# Antibody design against ferrous iron transport protein A

The target is ferrous iron transport protein A from Micrococcaceae.

Target sequence: MNRALELLSALPLGTRVVVRYRIEGGSTDVLGGLTARDALGVTVATRAGDVVVALADVQLAKPVPPPPPRRSR

Starting antibody Fv, numbered sequentially along each chain: VH: EVQLVESGGGLVQPKGSLKLSCAASGFTFSKYDMNWVRQAPGKGLEWVARIDDKSRSYATYYADSVKDRFTISRDDSQSMLYLQMNNLKTEDTAMYYCVRARRSRGGYVFINTFEYWGQGTLVTVSA VL: DIQMTQSTSSLSASLGDRVTISCRASQDVEDLLNWYQQKPDGTVKVLIYYADLLASGVPSRFSGSGSGTDYSLTISNLEQEDIATYFCQQIDEDPVTFGGGTKLEIK

All structures and changes in binding described here are computed predictions, not measurements.

## Round 1: light-chain Leu32 to Tyr and Tyr49 to Phe

Light-chain Leu32, in CDR-L1, packs against target Leu31, and framework Tyr49 against target Arg20. What happens if they become Tyr and Phe?

Predicted binding is far weaker, so the starting design remains the template, the best design so far. The variant has no reliable docked position. Tyrosine may crowd the leucine contact, but the substitutions cannot be judged separately here.

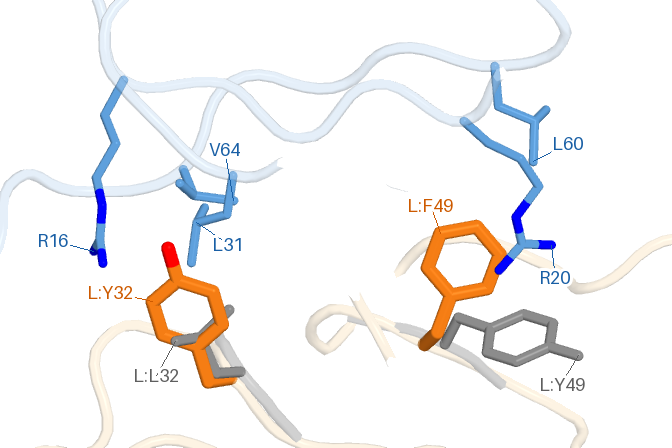
Light-chain Leu32 to Tyr and Tyr49 to Phe, overlaid on the template's pose near target Leu31 and Arg20, with old side chains gray, new ones orange and target residues blue. Dashes in these pictures mark polar contacts in a single prediction; the description keeps to bonds found in a majority of the models.

## Round 2: heavy-chain Tyr108 to Phe

Heavy-chain Tyr108, in CDR-H3, rests against target Arg47. What does changing it to Phe do?

The substitution is predicted to be neutral and is not kept. Phenylalanine only grazes Arg47, suggesting that neither the hydroxyl nor close packing here contributes much.

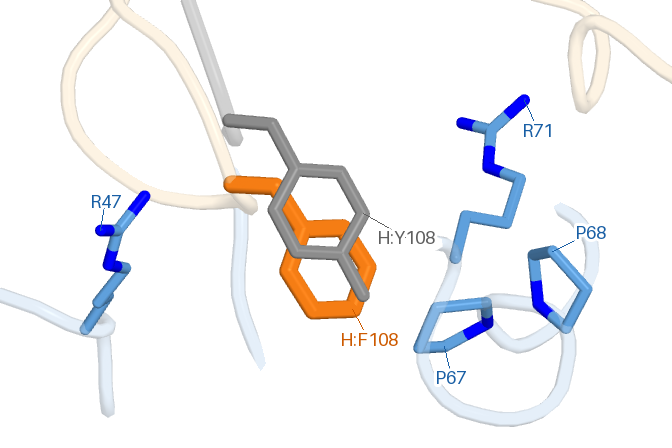
Heavy-chain Tyr108 to Phe, with target Arg47.

## Round 3: heavy-chain Arg102 to Trp

Heavy-chain Arg102, in CDR-H3, forms a salt bridge with target Asp29, hydrogen-bonds to Ser27 and packs against the like-charged Arg20. How does Trp compare?

It underperforms in silico and is dropped. The ring lies against target Arg20, Ser27 and Thr28, but the polar bonds vanish, as do heavy-chain Arg105's backbone hydrogen bonds to target Asp29 and Leu31. Arginine probably helps align the loop with this strand.

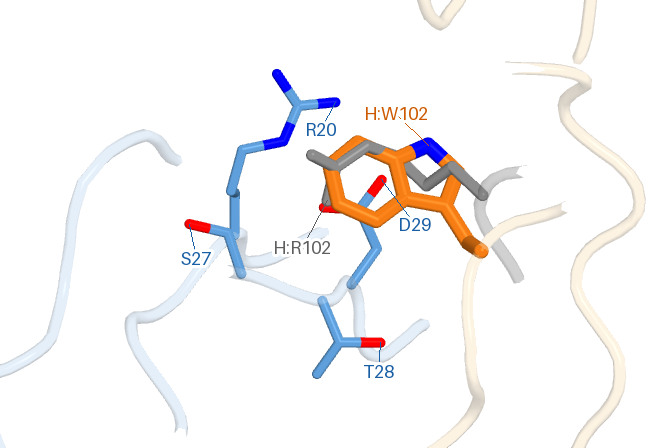
Heavy-chain Arg102 to Trp, with target Arg20, Ser27, Thr28 and Asp29.

## Round 4: light-chain Leu32 to Asn

Light-chain Leu32 makes a nonpolar contact with target Leu31. How does the similarly sized but polar Asn fare?

Predicted affinity decreases sharply, and the template stands. No dependable pose emerges. An amide is probably a poor partner for leucine, and this position alone could account for round 1.

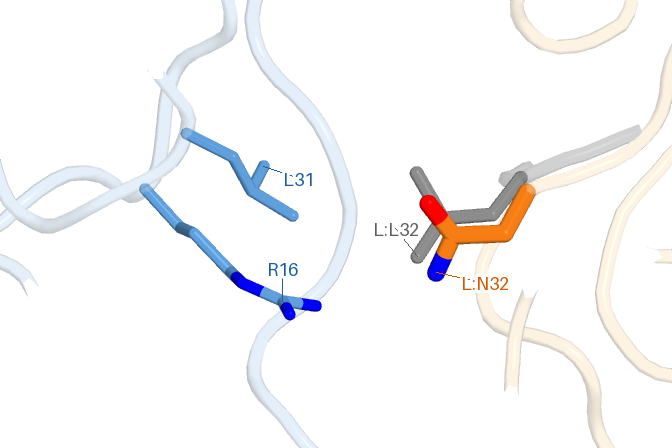
Light-chain Leu32 to Asn, overlaid on the template's pose near target Arg16 and Leu31.

## Round 5: heavy-chain Ser104 to Ile

Heavy-chain Ser104, in CDR-H3, just brushes target Asp29 and Leu31. What follows from changing it to Ile?

Predicted binding is stronger, and this variant becomes the template. Isoleucine packs against Asp29. Its larger side chain likely fills spare room, and its β-branching may favor an extended backbone alongside the target strand.

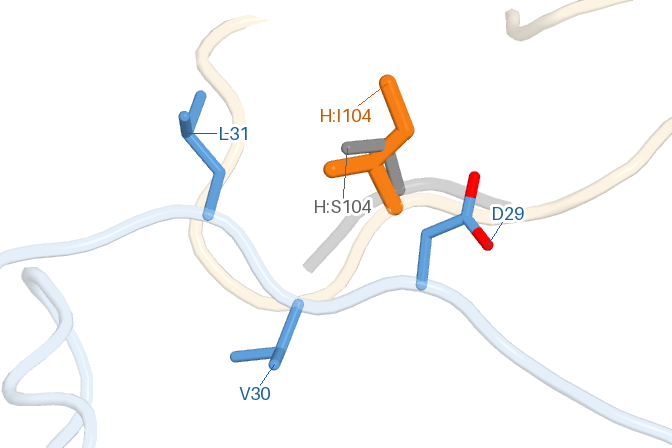
Heavy-chain Ser104 to Ile, with target Asp29, Val30 and Leu31.

## Round 6: light-chain Glu30 to Val

Light-chain Glu30, in CDR-L1, forms salt bridges with target Arg16 and Arg71 and touches Pro67 and Pro68. What is the effect of Val?

The variant is superior by the score and is carried forward. Valine packs against target Pro65 and Pro68, and light-chain Asp28 also meets Pro68. Nonpolar contact with the proline rings seems worth more than the salt bridges, which may gain little in competition with water.

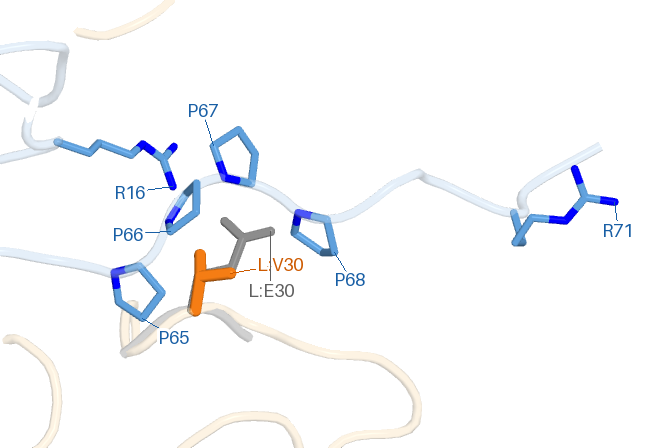
Light-chain Glu30 to Val, with target Arg16, Pro65, Pro67, Pro68 and Arg71.

## Round 7: light-chain Asp31 to Val and Leu32 to Val

In CDR-L1, light-chain Asp31 forms a salt bridge with target Lys62 and touches Pro65, while light-chain Leu32 meets target Leu31. What if both become Val?

The pair is predicted to be strongly deleterious and is discarded. Light-chain Val31 contacts target Val64 and Pro65 but cannot pair with the lysine, and Val32 makes no lasting contact, probably being too short. Either loss could contribute.

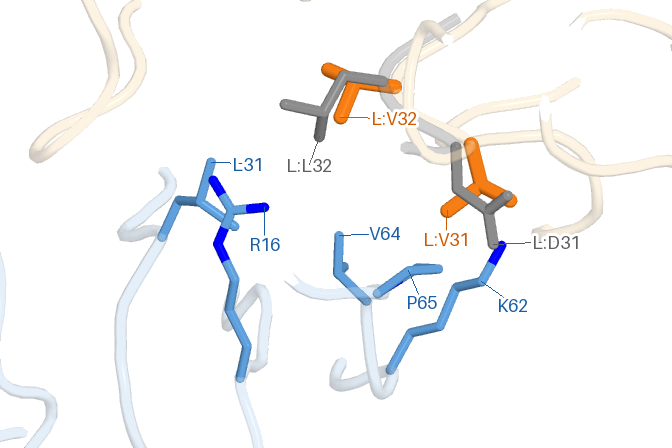
Light-chain Asp31 to Val and Leu32 to Val, with target Leu31, Lys62, Val64 and Pro65.

## Round 8: heavy-chain Gly106 to Arg and Ile111 to Leu

In CDR-H3, heavy-chain Gly106 skims target Leu31, Thr46 and Arg47, while Ile111 has no persistent target contact. How do Arg and Leu, respectively, affect the design?

Predicted affinity increases, and both enter the template. Heavy-chain Arg106 packs against target Leu31 and Arg47 and forms a backbone hydrogen bond with Arg47, despite the nearby positive charges of Arg16 and Arg47. Leu111 still has no stable contact. Arginine's long side chain is the likelier cause, though neither substitution is tested alone.

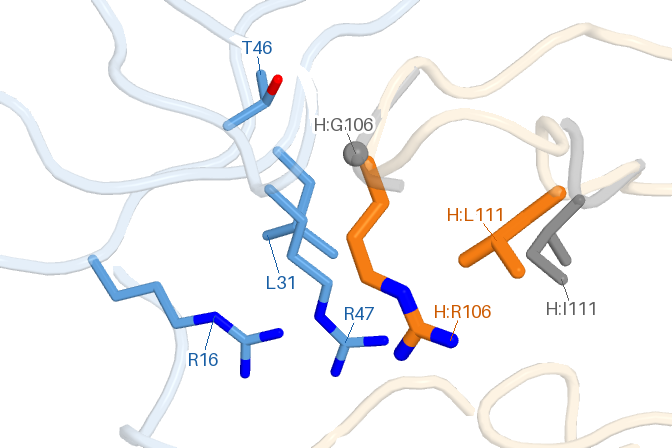
Heavy-chain Gly106 to Arg and Ile111 to Leu, with target Arg16, Leu31, Thr46 and Arg47.

## Round 9: heavy-chain Gly107 to Thr and light-chain Asp31 to Arg

Heavy-chain Gly107, in CDR-H3, lightly touches target Arg47 and Ala48, and light-chain Asp31 pairs with target Lys62. What happens with Thr and Arg in their places?

The variant is far inferior by the score and is set aside. Its placement on the target is uncertain. Arginine could repel Lys62 and threonine could strain the loop, but their shares are unknown.

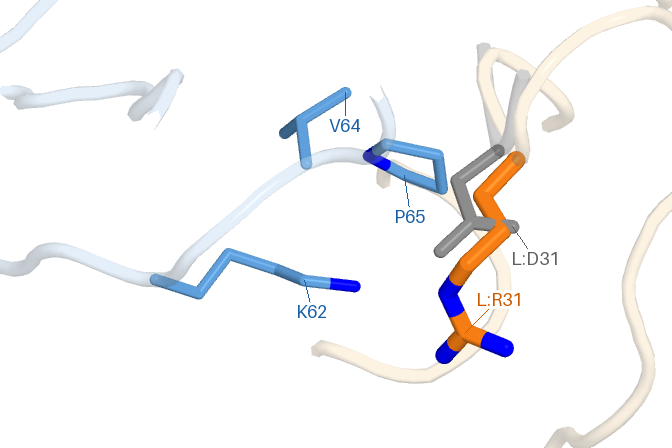
Light-chain Asp31 to Arg, overlaid on the template's pose near target Lys62, Val64 and Pro65.

## Round 10: heavy-chain Gly107 to Glu

Heavy-chain Gly107 makes only glancing contact with target Arg47 and Ala48. What does an acidic Glu do here?

Predicted binding is weaker, so glycine stays. Glutamate packs against Arg47 without forming a salt bridge, and heavy-chain Arg106 loses its packing there. The loop may need glycine's small size or flexibility, which would also fit round 9.

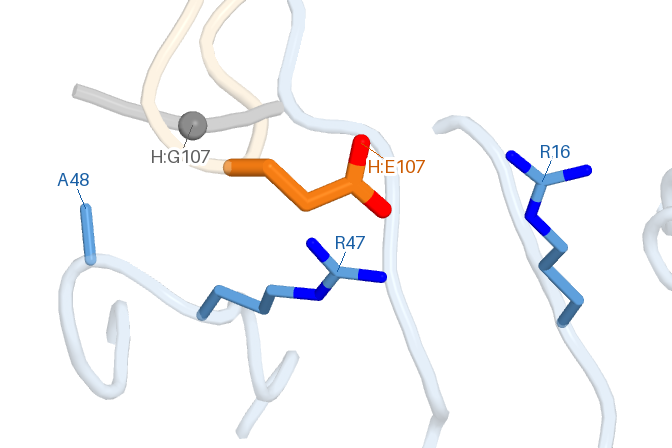
Heavy-chain Gly107 to Glu, with target Arg16, Arg47 and Ala48.

## Round 11: heavy-chain Ile104 to Ser and Arg105 to Ser

Heavy-chain Ile104 lies against target Asp29. Its neighbor Arg105 hydrogen-bonds to target Tyr21, packs against Val30 and Val51, and pairs backbone to backbone with Asp29 and Leu31. What if both become Ser?

The variant underperforms in silico and is not kept. Heavy-chain Ser105 retains only the backbone bonds, Ser104 scarcely reaches Asp29, and Arg106 loses its packing and backbone bond with target Arg47. Backbone pairing alone appears insufficient, although the blame cannot be divided.

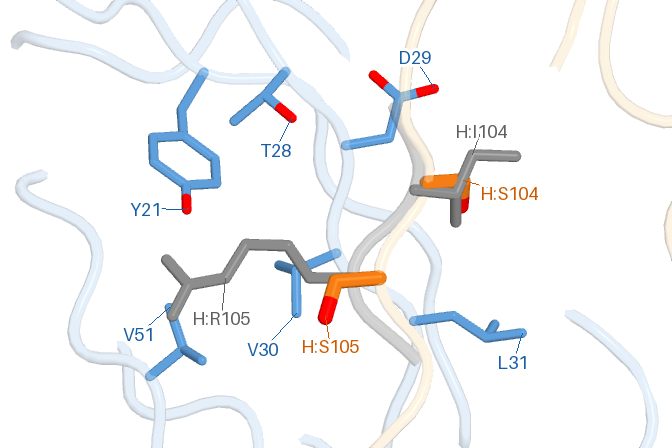
Heavy-chain Ile104 to Ser and Arg105 to Ser, with target Tyr21, Asp29, Val30, Leu31 and Val51.

## Round 12: heavy-chain Arg105 to Pro

Heavy-chain Arg105 engages target Asp29 and Leu31 through its backbone and reaches Tyr21, Val30 and Val51. How does Pro fare?

Predicted affinity decreases, leaving the template unchanged. Proline touches target Asp29 and Val30, but the hydrogen bonds at this position disappear. So do those from heavy-chain Arg103 to target Thr28 and Asp29, and from heavy-chain Tyr32 to target Gly25. Heavy-chain Tyr108 gains packing and a hydrogen bond with target Arg47. Lacking a backbone NH, proline probably interrupts the strand pairing.

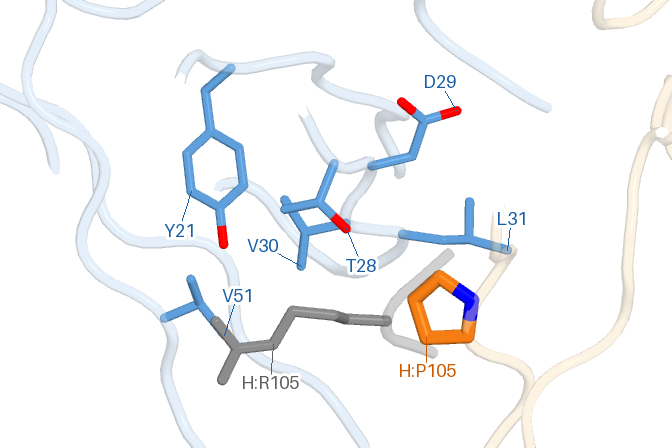
Heavy-chain Arg105 to Pro, with target Tyr21, Thr28, Asp29, Val30 and Leu31.

## Round 13: heavy-chain Tyr32 to Lys

Heavy-chain Tyr32, in CDR-H1, hydrogen-bonds to the backbone of target Gly25. What changes with Lys?

Predicted binding is about the same, and tyrosine is retained. Lysine hardly meets Gly25, so the bond to this glycine-rich loop appears dispensable.

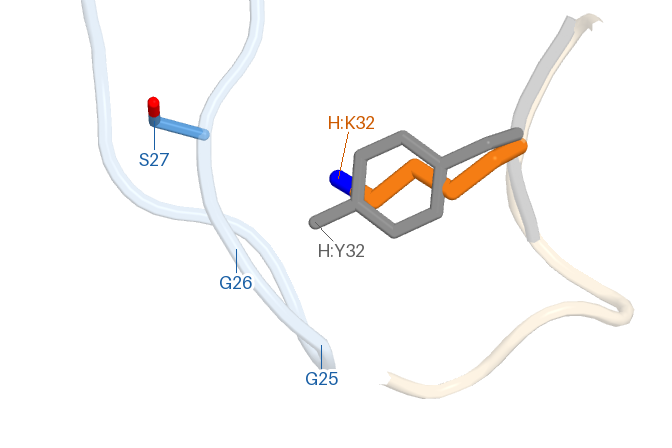
Heavy-chain Tyr32 to Lys, with target Gly25, Gly26 and Ser27.

## Round 14: heavy-chain Tyr32 to Trp and light-chain Tyr49 to His

Heavy-chain Tyr32 bonds to target Gly25, and light-chain Tyr49 rests on target Arg20. How do Trp and His, respectively, compare?

Together they are predicted to be neutral, and neither is adopted. Tryptophan covers target Ile23, Gly25 and Gly26, while histidine packs against and hydrogen-bonds to Arg20. Heavy-chain Lys31 gains a salt bridge with target Glu24, but heavy-chain Arg102 loses its own with target Asp29. These and other shifts may cancel out.

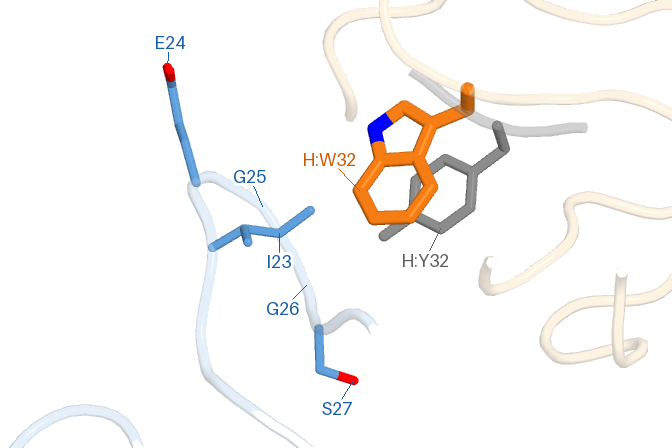
Heavy-chain Tyr32 to Trp, with target Ile23, Glu24, Gly25 and Gly26.

## Round 15: light-chain Tyr49 to Val

Light-chain Tyr49 sets its ring against target Arg20. What does the smaller Val do?

The variant performs comparably in silico, and the template stays. Valine makes only faint contact with Arg20, while heavy-chain Arg102 gains a hydrogen bond to the backbone of target Ser27. The ring seems optional, which points further toward light-chain Leu32 as the sensitive position in round 1.

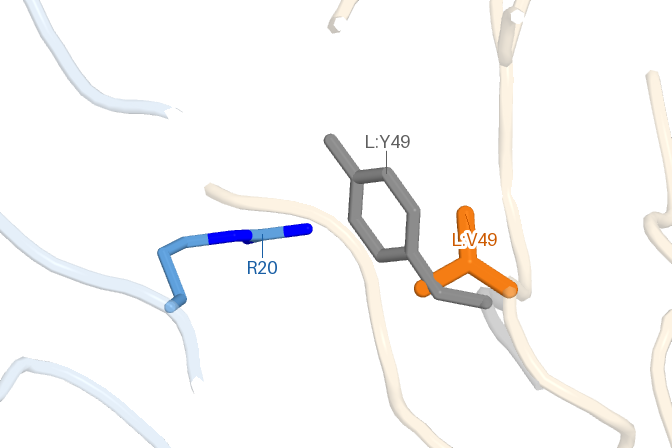
Light-chain Tyr49 to Val, with target Arg20.

## Round 16: heavy-chain Ile104 to Ser

Heavy-chain Ile104 packs against target Asp29. What happens when it alone returns to Ser?

The reversion is predicted to be deleterious, so isoleucine remains. Serine only grazes target Asp29 and Leu31. Heavy-chain Arg105 also loses its hydrogen bond to target Tyr21, and Arg106 its backbone bond to target Arg47. Isoleucine likely steadies its neighbors, and its removal could explain much of round 11.

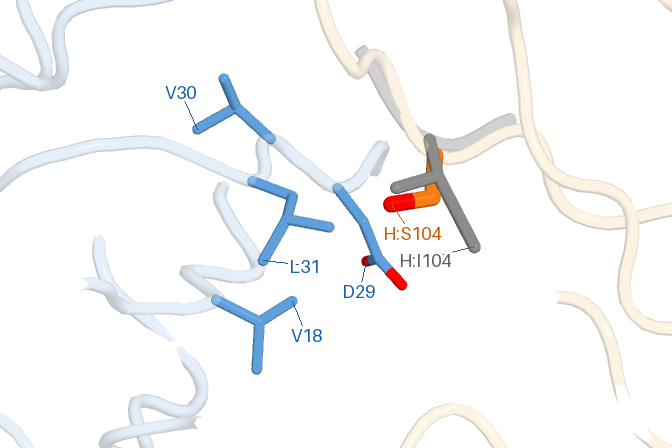
Heavy-chain Ile104 to Ser, with target Val18, Asp29, Val30 and Leu31.

## Round 17: light-chain Asp28 to Ala and Asp31 to Val

In CDR-L1, light-chain Asp28 touches target Pro68, and Asp31 touches target Pro65 while pairing with Lys62. What is the effect of Ala and Val, respectively?

The variant is inferior by the score and is dropped. Both proline contacts survive and light-chain Val30 gains one with target Pro67, but the Lys62 salt bridge is gone and heavy-chain Arg106 no longer packs against target Arg47. The missing salt bridge is a plausible cause, consistent with rounds 7 and 9, though light-chain Asp31 is never changed alone.

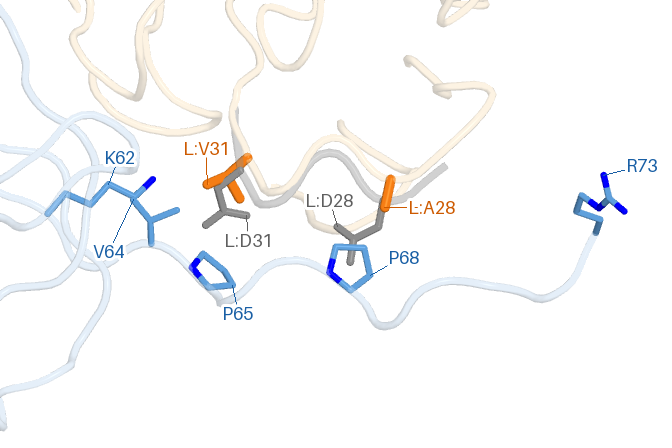
Light-chain Asp28 to Ala and Asp31 to Val, with target Lys62, Pro65 and Pro68.

## The resulting design

The best design is the template from round 8, carrying heavy-chain Ser104 to Ile, Gly106 to Arg and Ile111 to Leu, with light-chain Glu30 to Val. Its predicted binding is far stronger than that of the starting design, and its interface is modelled with confidence.

Final sequence: VH: EVQLVESGGGLVQPKGSLKLSCAASGFTFSKYDMNWVRQAPGKGLEWVARIDDKSRSYATYYADSVKDRFTISRDDSQSMLYLQMNNLKTEDTAMYYCVRARRIRRGYVFLNTFEYWGQGTLVTVSA VL: DIQMTQSTSSLSASLGDRVTISCRASQDVVDLLNWYQQKPDGTVKVLIYYADLLASGVPSRFSGSGSGTDYSLTISNLEQEDIATYFCQQIDEDPVTFGGGTKLEIK

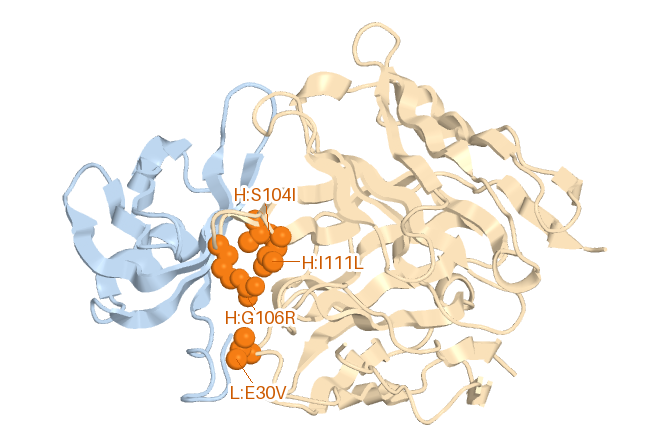
The whole final complex, with the target pale blue, the binder pale orange and side chains that differ from the start as orange spheres.

## What this target wants from a binder

The predictions favor a CDR-H3 that pairs with the target strand from Thr28 to Leu31 through the backbones of heavy-chain Arg103 and Arg105. On the heavy chain, they favor arginine at 102 for target Ser27 and Asp29, a bulky nonpolar isoleucine at 104, arginine at 105 reaching target Tyr21, and glycine at 107. Arginine at 106, against target Leu31 and Arg47, is favored in combination with leucine at 111.

On the light chain, they favor leucine at 32 against target Leu31, valine at 30 near the target's prolines, and probably an acid at 31 for target Lys62. Light-chain Tyr50 contacts target Val18, Asp29 and Lys62, and light-chain Asp52 pairs with Lys62, but neither is tested. Heavy-chain positions 32 and 108 and light-chain position 49 appear tolerant.

The predictions argue against proline in the paired strand, shrinking heavy-chain Ile104, replacing heavy-chain Arg102 with a large ring, and adding a side chain at heavy-chain 107. They most strongly disfavor making light-chain Leu32 polar, and every variant that alters that leucine has much weaker predicted binding.